The binder covered a patch on DOPA 4,5-dioxygenase from Nitrosomonas where histidines, a tyrosine and an isoleucine lay along a set of strands. Around them ran loops with more exposed hydrophobic side chains, a few charged residues and the end of the target's chain. Every structure and every change in binding described here came from computation, and none was measured.

The target sequence: MLKDIDVRQVLSLRNGIALNLSSNRCSKMMASTDSHTNKNYKIMEIFHAHIYFKENEIELAKQVREDLILAIPQLIYVGELILKPIGPHPMPMFEIHIPSRNINKAALLIDKKRAGLPVLIHPVQADELAAHTVFARWLGEGLPLNLEAL

The starting design, a helical minibinder of 67 residues: MASEELEREVQRRIKEHRAEYQEEYVDELYAIRSEEEKEAFLRAFREEAGIPEGLFDFSEIPALLLI

Here is the predicted structure of the unmutated complex.
Amino acid sequence: MLKDIDVRQVLSLRNGIALNLSSNRCSKMMASTDSHTNKNYKIMEIFHAHIYFKENEIELAKQVREDLILAIPQLIYVGELILKPIGPHPMPMFEIHIPSRNINKAALLIDKKRAGLPVLIHPVQADELAAHTVFARWLGEGLPLNLEAL
Amino acid sequence: MASEELEREVQRRIKEHRAEYQEEYVDELYAIRSEEEKEAFLRAFREEAGIPEGLFDFSEIPALLLI
């Protein structure tokens, strides 16, 4: 089976190194702070997906993380496994970032590959509370987020 | 030794940075292309945000910013 997957791309994602979202010709090209500049994530909206797991599910979470990296070529960032609650997240998780144009297909693949782990999918936006509540969707059981962190 | 109070204070400071500077930090995080750049960014962010050694390790620091 021939896969059109760049090994360097897969290795970068595994190490929590973001990919060049739109072939940014120069990573040092100054992304202007102006709201109308040609920033990679400004050209397209971004969604986060957080895959939650229990401390006794670390090996399962590692397998799910690998499966998602291989299944979803449009991933632009894959976080490390976080083994304690941080921010709004009430339990261990890792996160992946998906451009909005790919989110519908990605959500189907996440649901297929998550091995029953709960997943939070939310848009990235200035109103973080709304992103994690009104605009969020859950695959599997919804979890009580620590909304104070938002 | 880390405490819940210290963790909450650090996270509160980072929330303030997210409200004002998140775009810049996220742009830099997304621009990382090597382990060396990743380590340099994480070390600089720890210093800027005042994150004590041992409170959050380098693998955890992006989760404080990318929520």

Each variant was built on the best design so far, called the template, and compared with it.

The substitution A31K heavily underperformed the starting design in silico. The binder's A31, in helix 1, had no steady contact with the target, and with lysine there the model could not place the binder reliably. A long, charged side chain may fit badly where alanine did, but no lost contact explained the result.

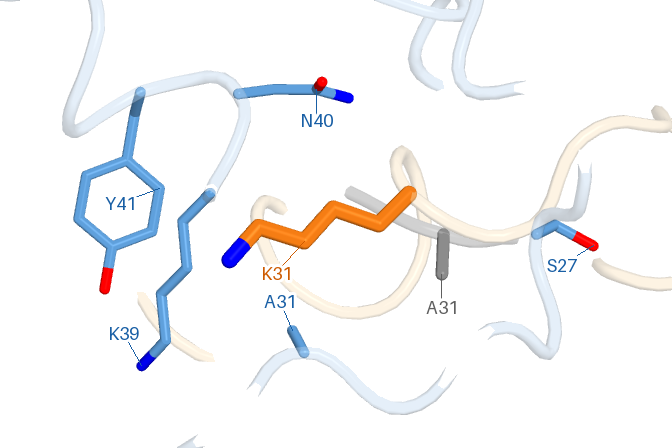
A31K overlaid on the template's pose near the target's K39, N40 and Y41, with the old side chain gray, the new one orange and target residues blue. The close-ups each come from a single predicted structure, whose polar contacts are dashed; a bond that most other predictions lack is treated as absent in the text.

E60F was predicted to destabilize the complex severely. From helix 3, the binder's E60 had lain against the target's I82, K84 and I86 and formed a salt bridge with K84. Phenylalanine offers hydrophobic surface but cannot pair with a lysine, which may be why no dependable binding arrangement emerged.

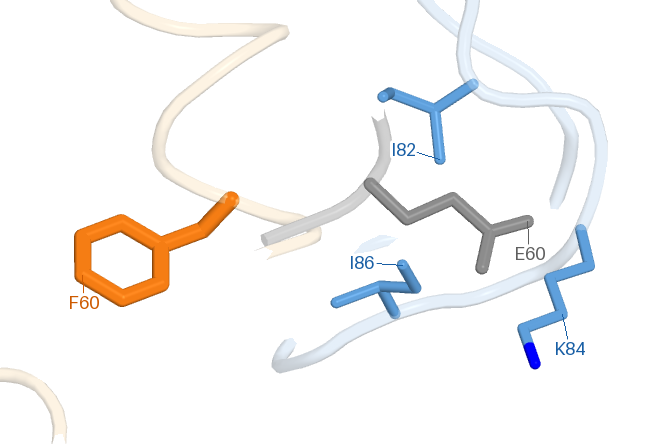
E60F overlaid on the template's pose beside the target's I82, K84 and I86.

Together, E24D, R33G and K38V underperformed badly in silico, leaving the binder's position uncertain. Its loop residue R33 had hydrogen-bonded to the backbone of the target's A18 and rested on L19 and N20. K38, in binder helix 2, had bonded to the target's N15 backbone and paired with E80. Glycine and valine cannot make those side-chain bonds, while the binder's E24 had no steady contact to lose. The blame could not be divided.

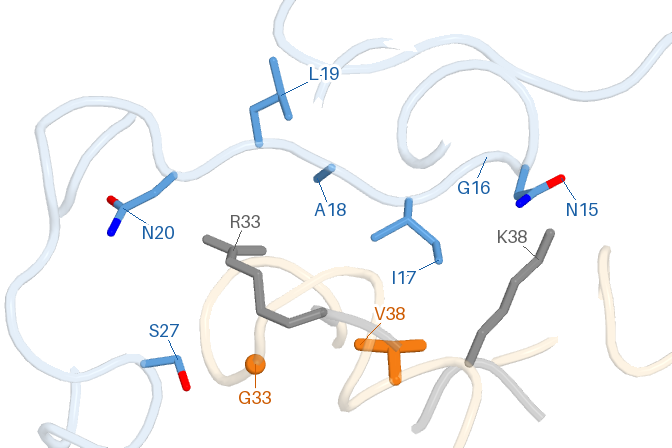
R33G and K38V on the template's pose, with the target's stretch from N15 to N20.

For Q11R, E60A and A63G, the prediction was a strongly destabilized complex with no trustworthy pose. The binder's Q11, in helix 1, had hydrogen-bonded to the target's G87 backbone, and its A63, in helix 3, had touched I86. Alanine at 60 removed the salt bridge again, and glycine tends to loosen a helix. Any of the three could have contributed.

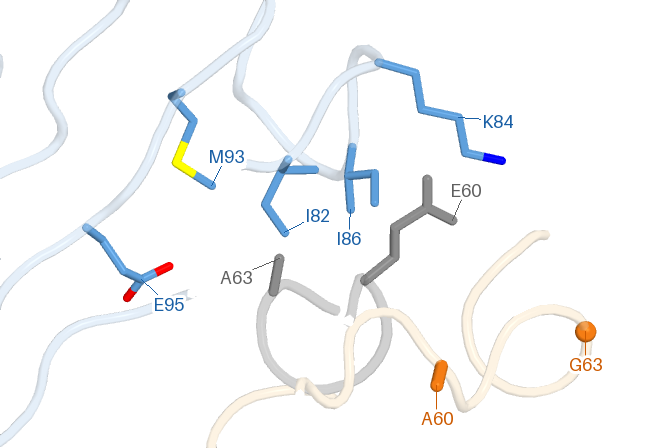
E60A and A63G on the template's pose near the target's I82, K84 and I86.

E24Y underperformed by a wide margin in silico. This helix 1 position had made no steady contact with the target, yet a tyrosine there left the model unsure where the binder belonged. The contacts offered no explanation.

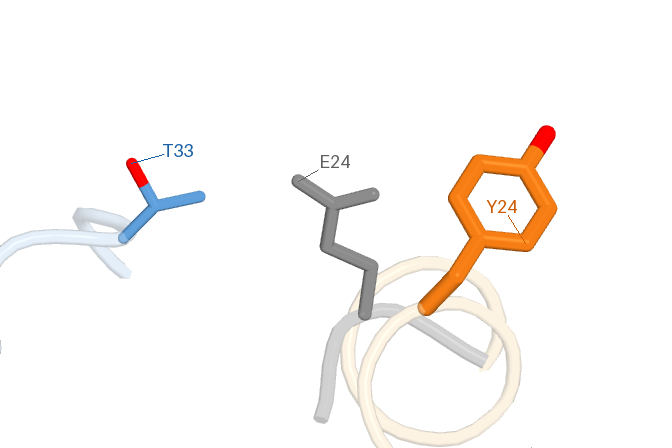
E24Y overlaid on the template's pose near the target's T33.

With L66Q, the complex was predicted to be much less stable. L66, in the binder's tail, had nestled against the target's Y77 and H97. Those rings plausibly suit a hydrophobic partner better than a polar amide, and the variant had no convincing docked structure.

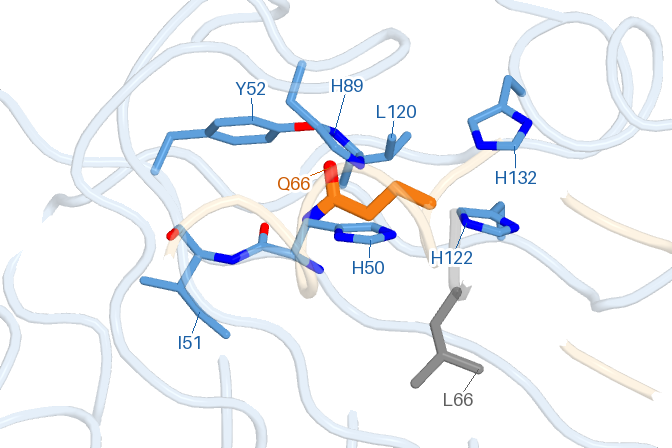
L66Q on the template's pose among the target's H50, H89, H122 and H132.

A19K was predicted to stabilize the complex greatly, and it became the template. The helix 1 alanine had no steady contact, and the lysine only grazed the target's N40. Elsewhere, the binder's Q22 gained a hydrogen bond to the target's E128, while its K15 lost one to the target's L150 backbone. The benefit may have been indirect, with added positive charge helping this face of the helix settle near E128.

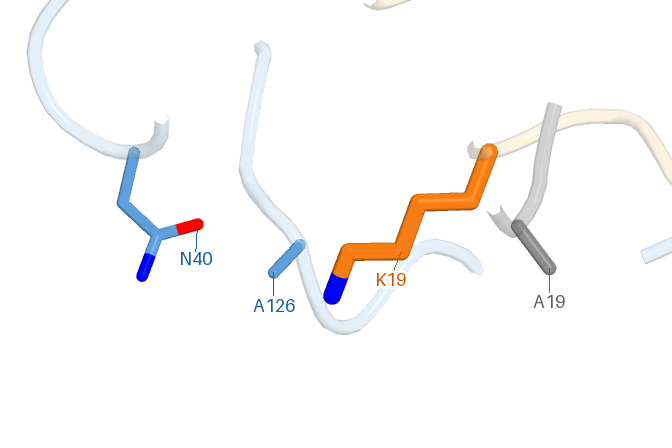
A19K with the target's N40 and A126.

S34T markedly underperformed the new template in silico. Serine and threonine in this binder loop both just brushed the target's I17, so the local contact explained little. Farther away, the binder's Q11 and R18 lost their bonds to the target's backbone and its A63 left the target's I86. The binder's K15 regained its bond and K19 paired with the target's E128, apparently without making up the difference.

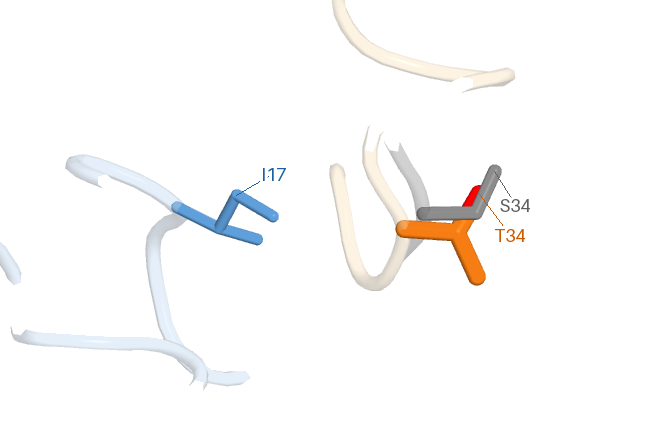
S34T beside the target's I17.

The combination of D27K, S34T and P62V outperformed the template in silico, and all three were carried forward. In binder helix 3, P62 had only skimmed the target's Y77, whereas valine packed against the ring. Position 27, in helix 1, gave up a faint contact with the target's K42, and T34 still brushed I17.

Along helix 1, K19 formed a salt bridge with the target's E128, Q22 bonded to the target's Q125 backbone and V26 met the target's I43. In exchange, the binder's Y30 left the target's Y77, R33 lost its backbone partner and K38 lost its salt bridge. Valine's packing is a plausible contributor, but no substitution could be credited alone. S34T, harmful by itself, was tolerated in this company.

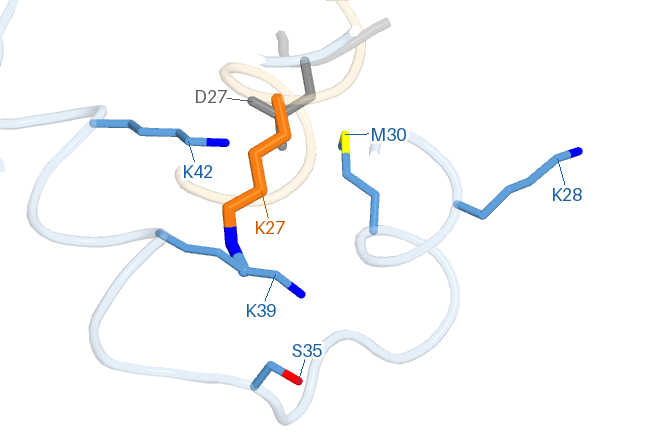
D27K with the target's K28, K39 and K42.

I67N left predicted stability about where it was, and the template was kept. The binder's terminal isoleucine had contacted the target's P88, E128 and L150, with backbone hydrogen bonds to H122 and H132. Asparagine lost those bonds and the P88 contact but lay against E128, H132 and L150, suggesting that this position need not be hydrophobic.

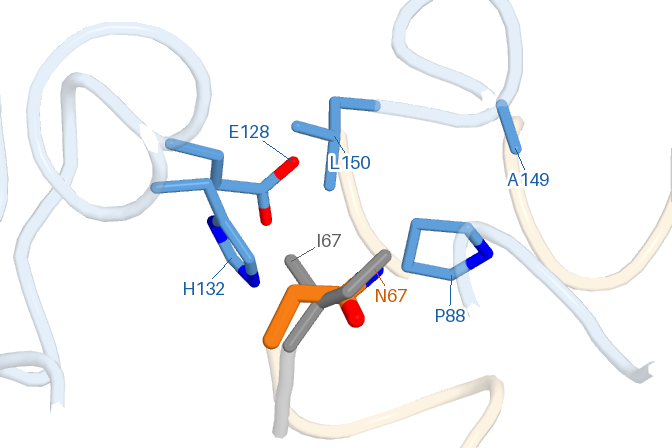
I67N among the target's P88, E128, H132 and L150.

E24S, E28F and R33N together performed on a par with the template in silico and were not retained. The binder's position 24 stayed clear of the target, its new F28 reached the target's V10, and N33 dropped arginine's light contacts with the target's I17 and N24. The pose shifted, and the binder's Q22 traded its bond to the target's E128 for packing on I43. Gains and losses may have cancelled.

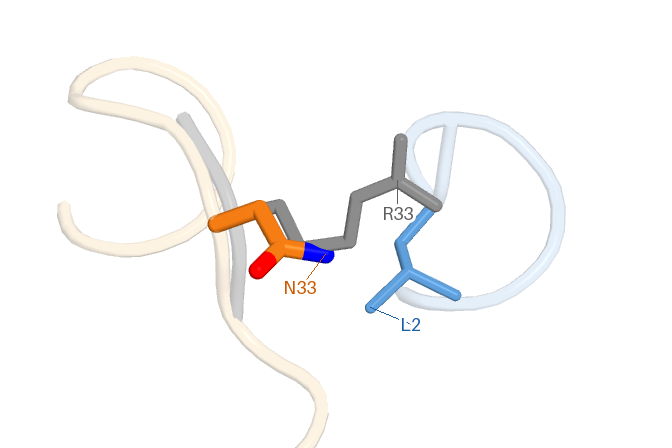
R33N near the target's L2, with the old binder overlaid on the new pose.

Q22E, Y30A and E60I were predicted to destabilize the complex sharply, and no reliable pose remained. The binder's Y30, in helix 1, had packed against the target's I46, I76 and H97 and hydrogen-bonded to H48 and H97, a role far beyond alanine's reach. Q22E put a negative charge where glutamine had bonded to the target's E128, and E60I removed the partner of the target's K84. Each was a credible cause.

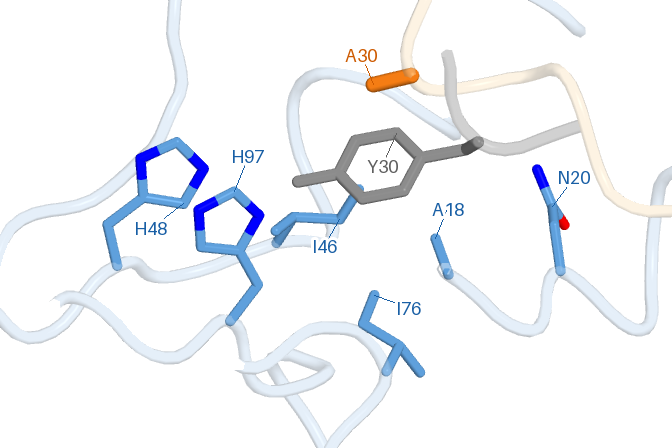
Y30A on the template's pose, facing the target's I46, H48, I76 and H97.

K27R made no appreciable difference in silico. The binder's lysine had no steady contact, and arginine kept the charge while just reaching the target's K42. The template kept its lysine.

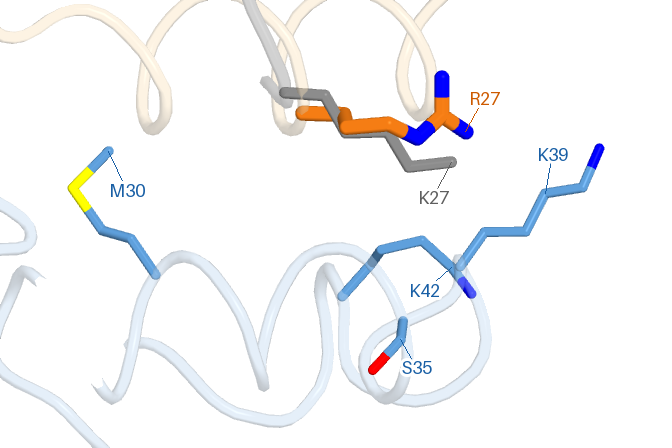
K27R near the target's K39 and K42.

A variant carrying K15M, E35Y and L66D underperformed drastically in silico and could not be docked with confidence. The binder's K15 had hydrogen-bonded to the backbone of the target's E148 and L150, which methionine's side chain cannot do. Its E35, in helix 2, had leaned on the target's I17, and its L66 on H97. Aspartate at 66 echoed the earlier polar replacement, though its effect was not isolated.

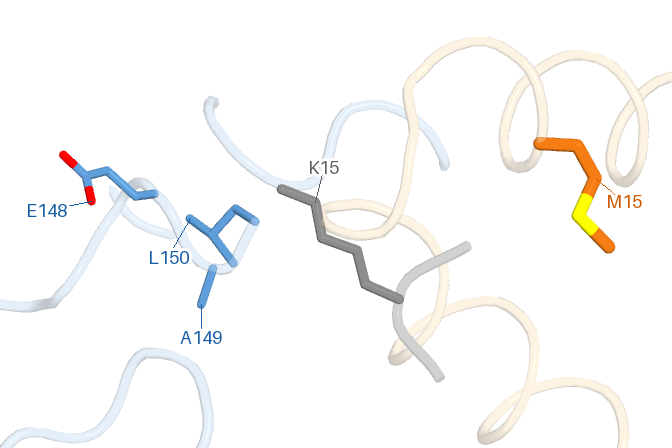
K15M on the template's pose beside the target's E148, A149 and L150.

E24T was predicted to leave stability essentially unchanged, so it was not adopted. Neither side chain held a steady contact. Elsewhere, the binder's K19, I32 and R33 gained contacts while its R18, Q22 and V26 lost some. Position 24 seemed to accept a small polar residue, although the tyrosine had been tried on an earlier template.

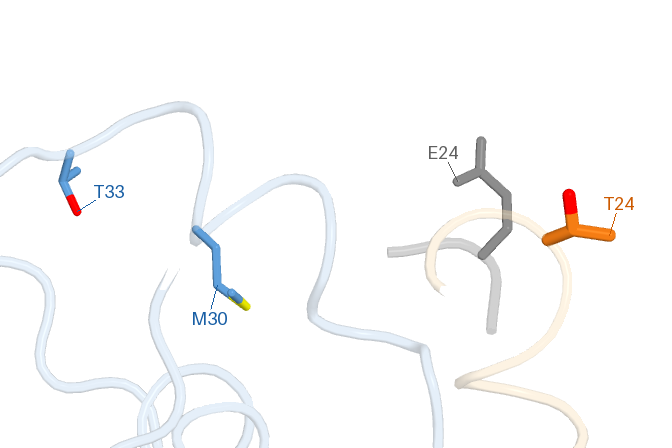
E24T near the target's M30 and T33.

Y30W, E35V and L64Y underperformed in silico, with the binder in a different pose. Tryptophan lay on the target's Y77 instead of making tyrosine's contacts around H48 and H97, and valine lost the contact with the target's I17. In binder helix 3, Y64 kept leucine's packing on the target's I86, added G87 and bonded to the A149 backbone. Those additions apparently did not offset the losses.

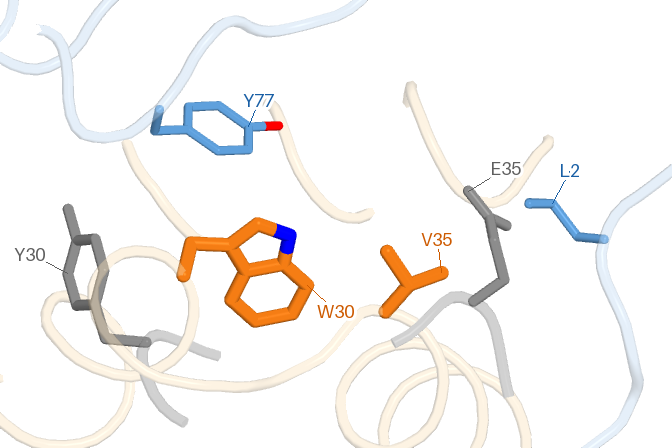
Y30W and E35V with the target's L2 and Y77, the old binder overlaid on the new pose.

The best design carried A19K, D27K, S34T and P62V. It far outperformed the start in silico, with a confidently modelled interface.

Its sequence: MASEELEREVQRRIKEHRKEYQEEYVKELYAIRTEEEKEAFLRAFREEAGIPEGLFDFSEIVALLLI

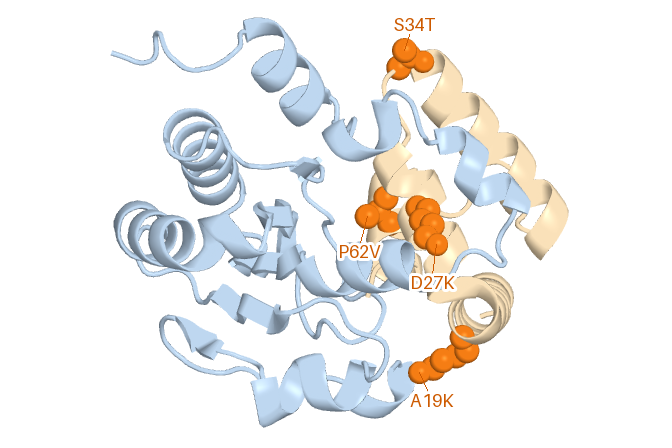
The whole final complex, with the target pale blue, the binder pale orange and the side chains that differ from the start as orange spheres.

On this target, the predictions favored a binder with basic and hydrogen-bonding side chains along helix 1: R18, K19 and Q22 around the target's E128, and K15 at the backbone of the target's chain end. The binder's Y30 supplied both a ring and a hydroxyl for the target's I46, H48, I76 and H97, though its replacements were only tried alongside other changes. The target's K84 was met by the binder's acidic E7 and E60, and every variant that replaced E60 fared much worse. Hydrophobic binder residues covered the rest, with F56 and L64 on the target's I86, V62 on Y77 and L66 on H97.

The predictions argued against a polar residue at binder position 66, an uncharged one at 60, lysine at 31, tyrosine at 24 and S34T on its own. They left some freedom at 67, between lysine and arginine at 27, and for serine or threonine at 24.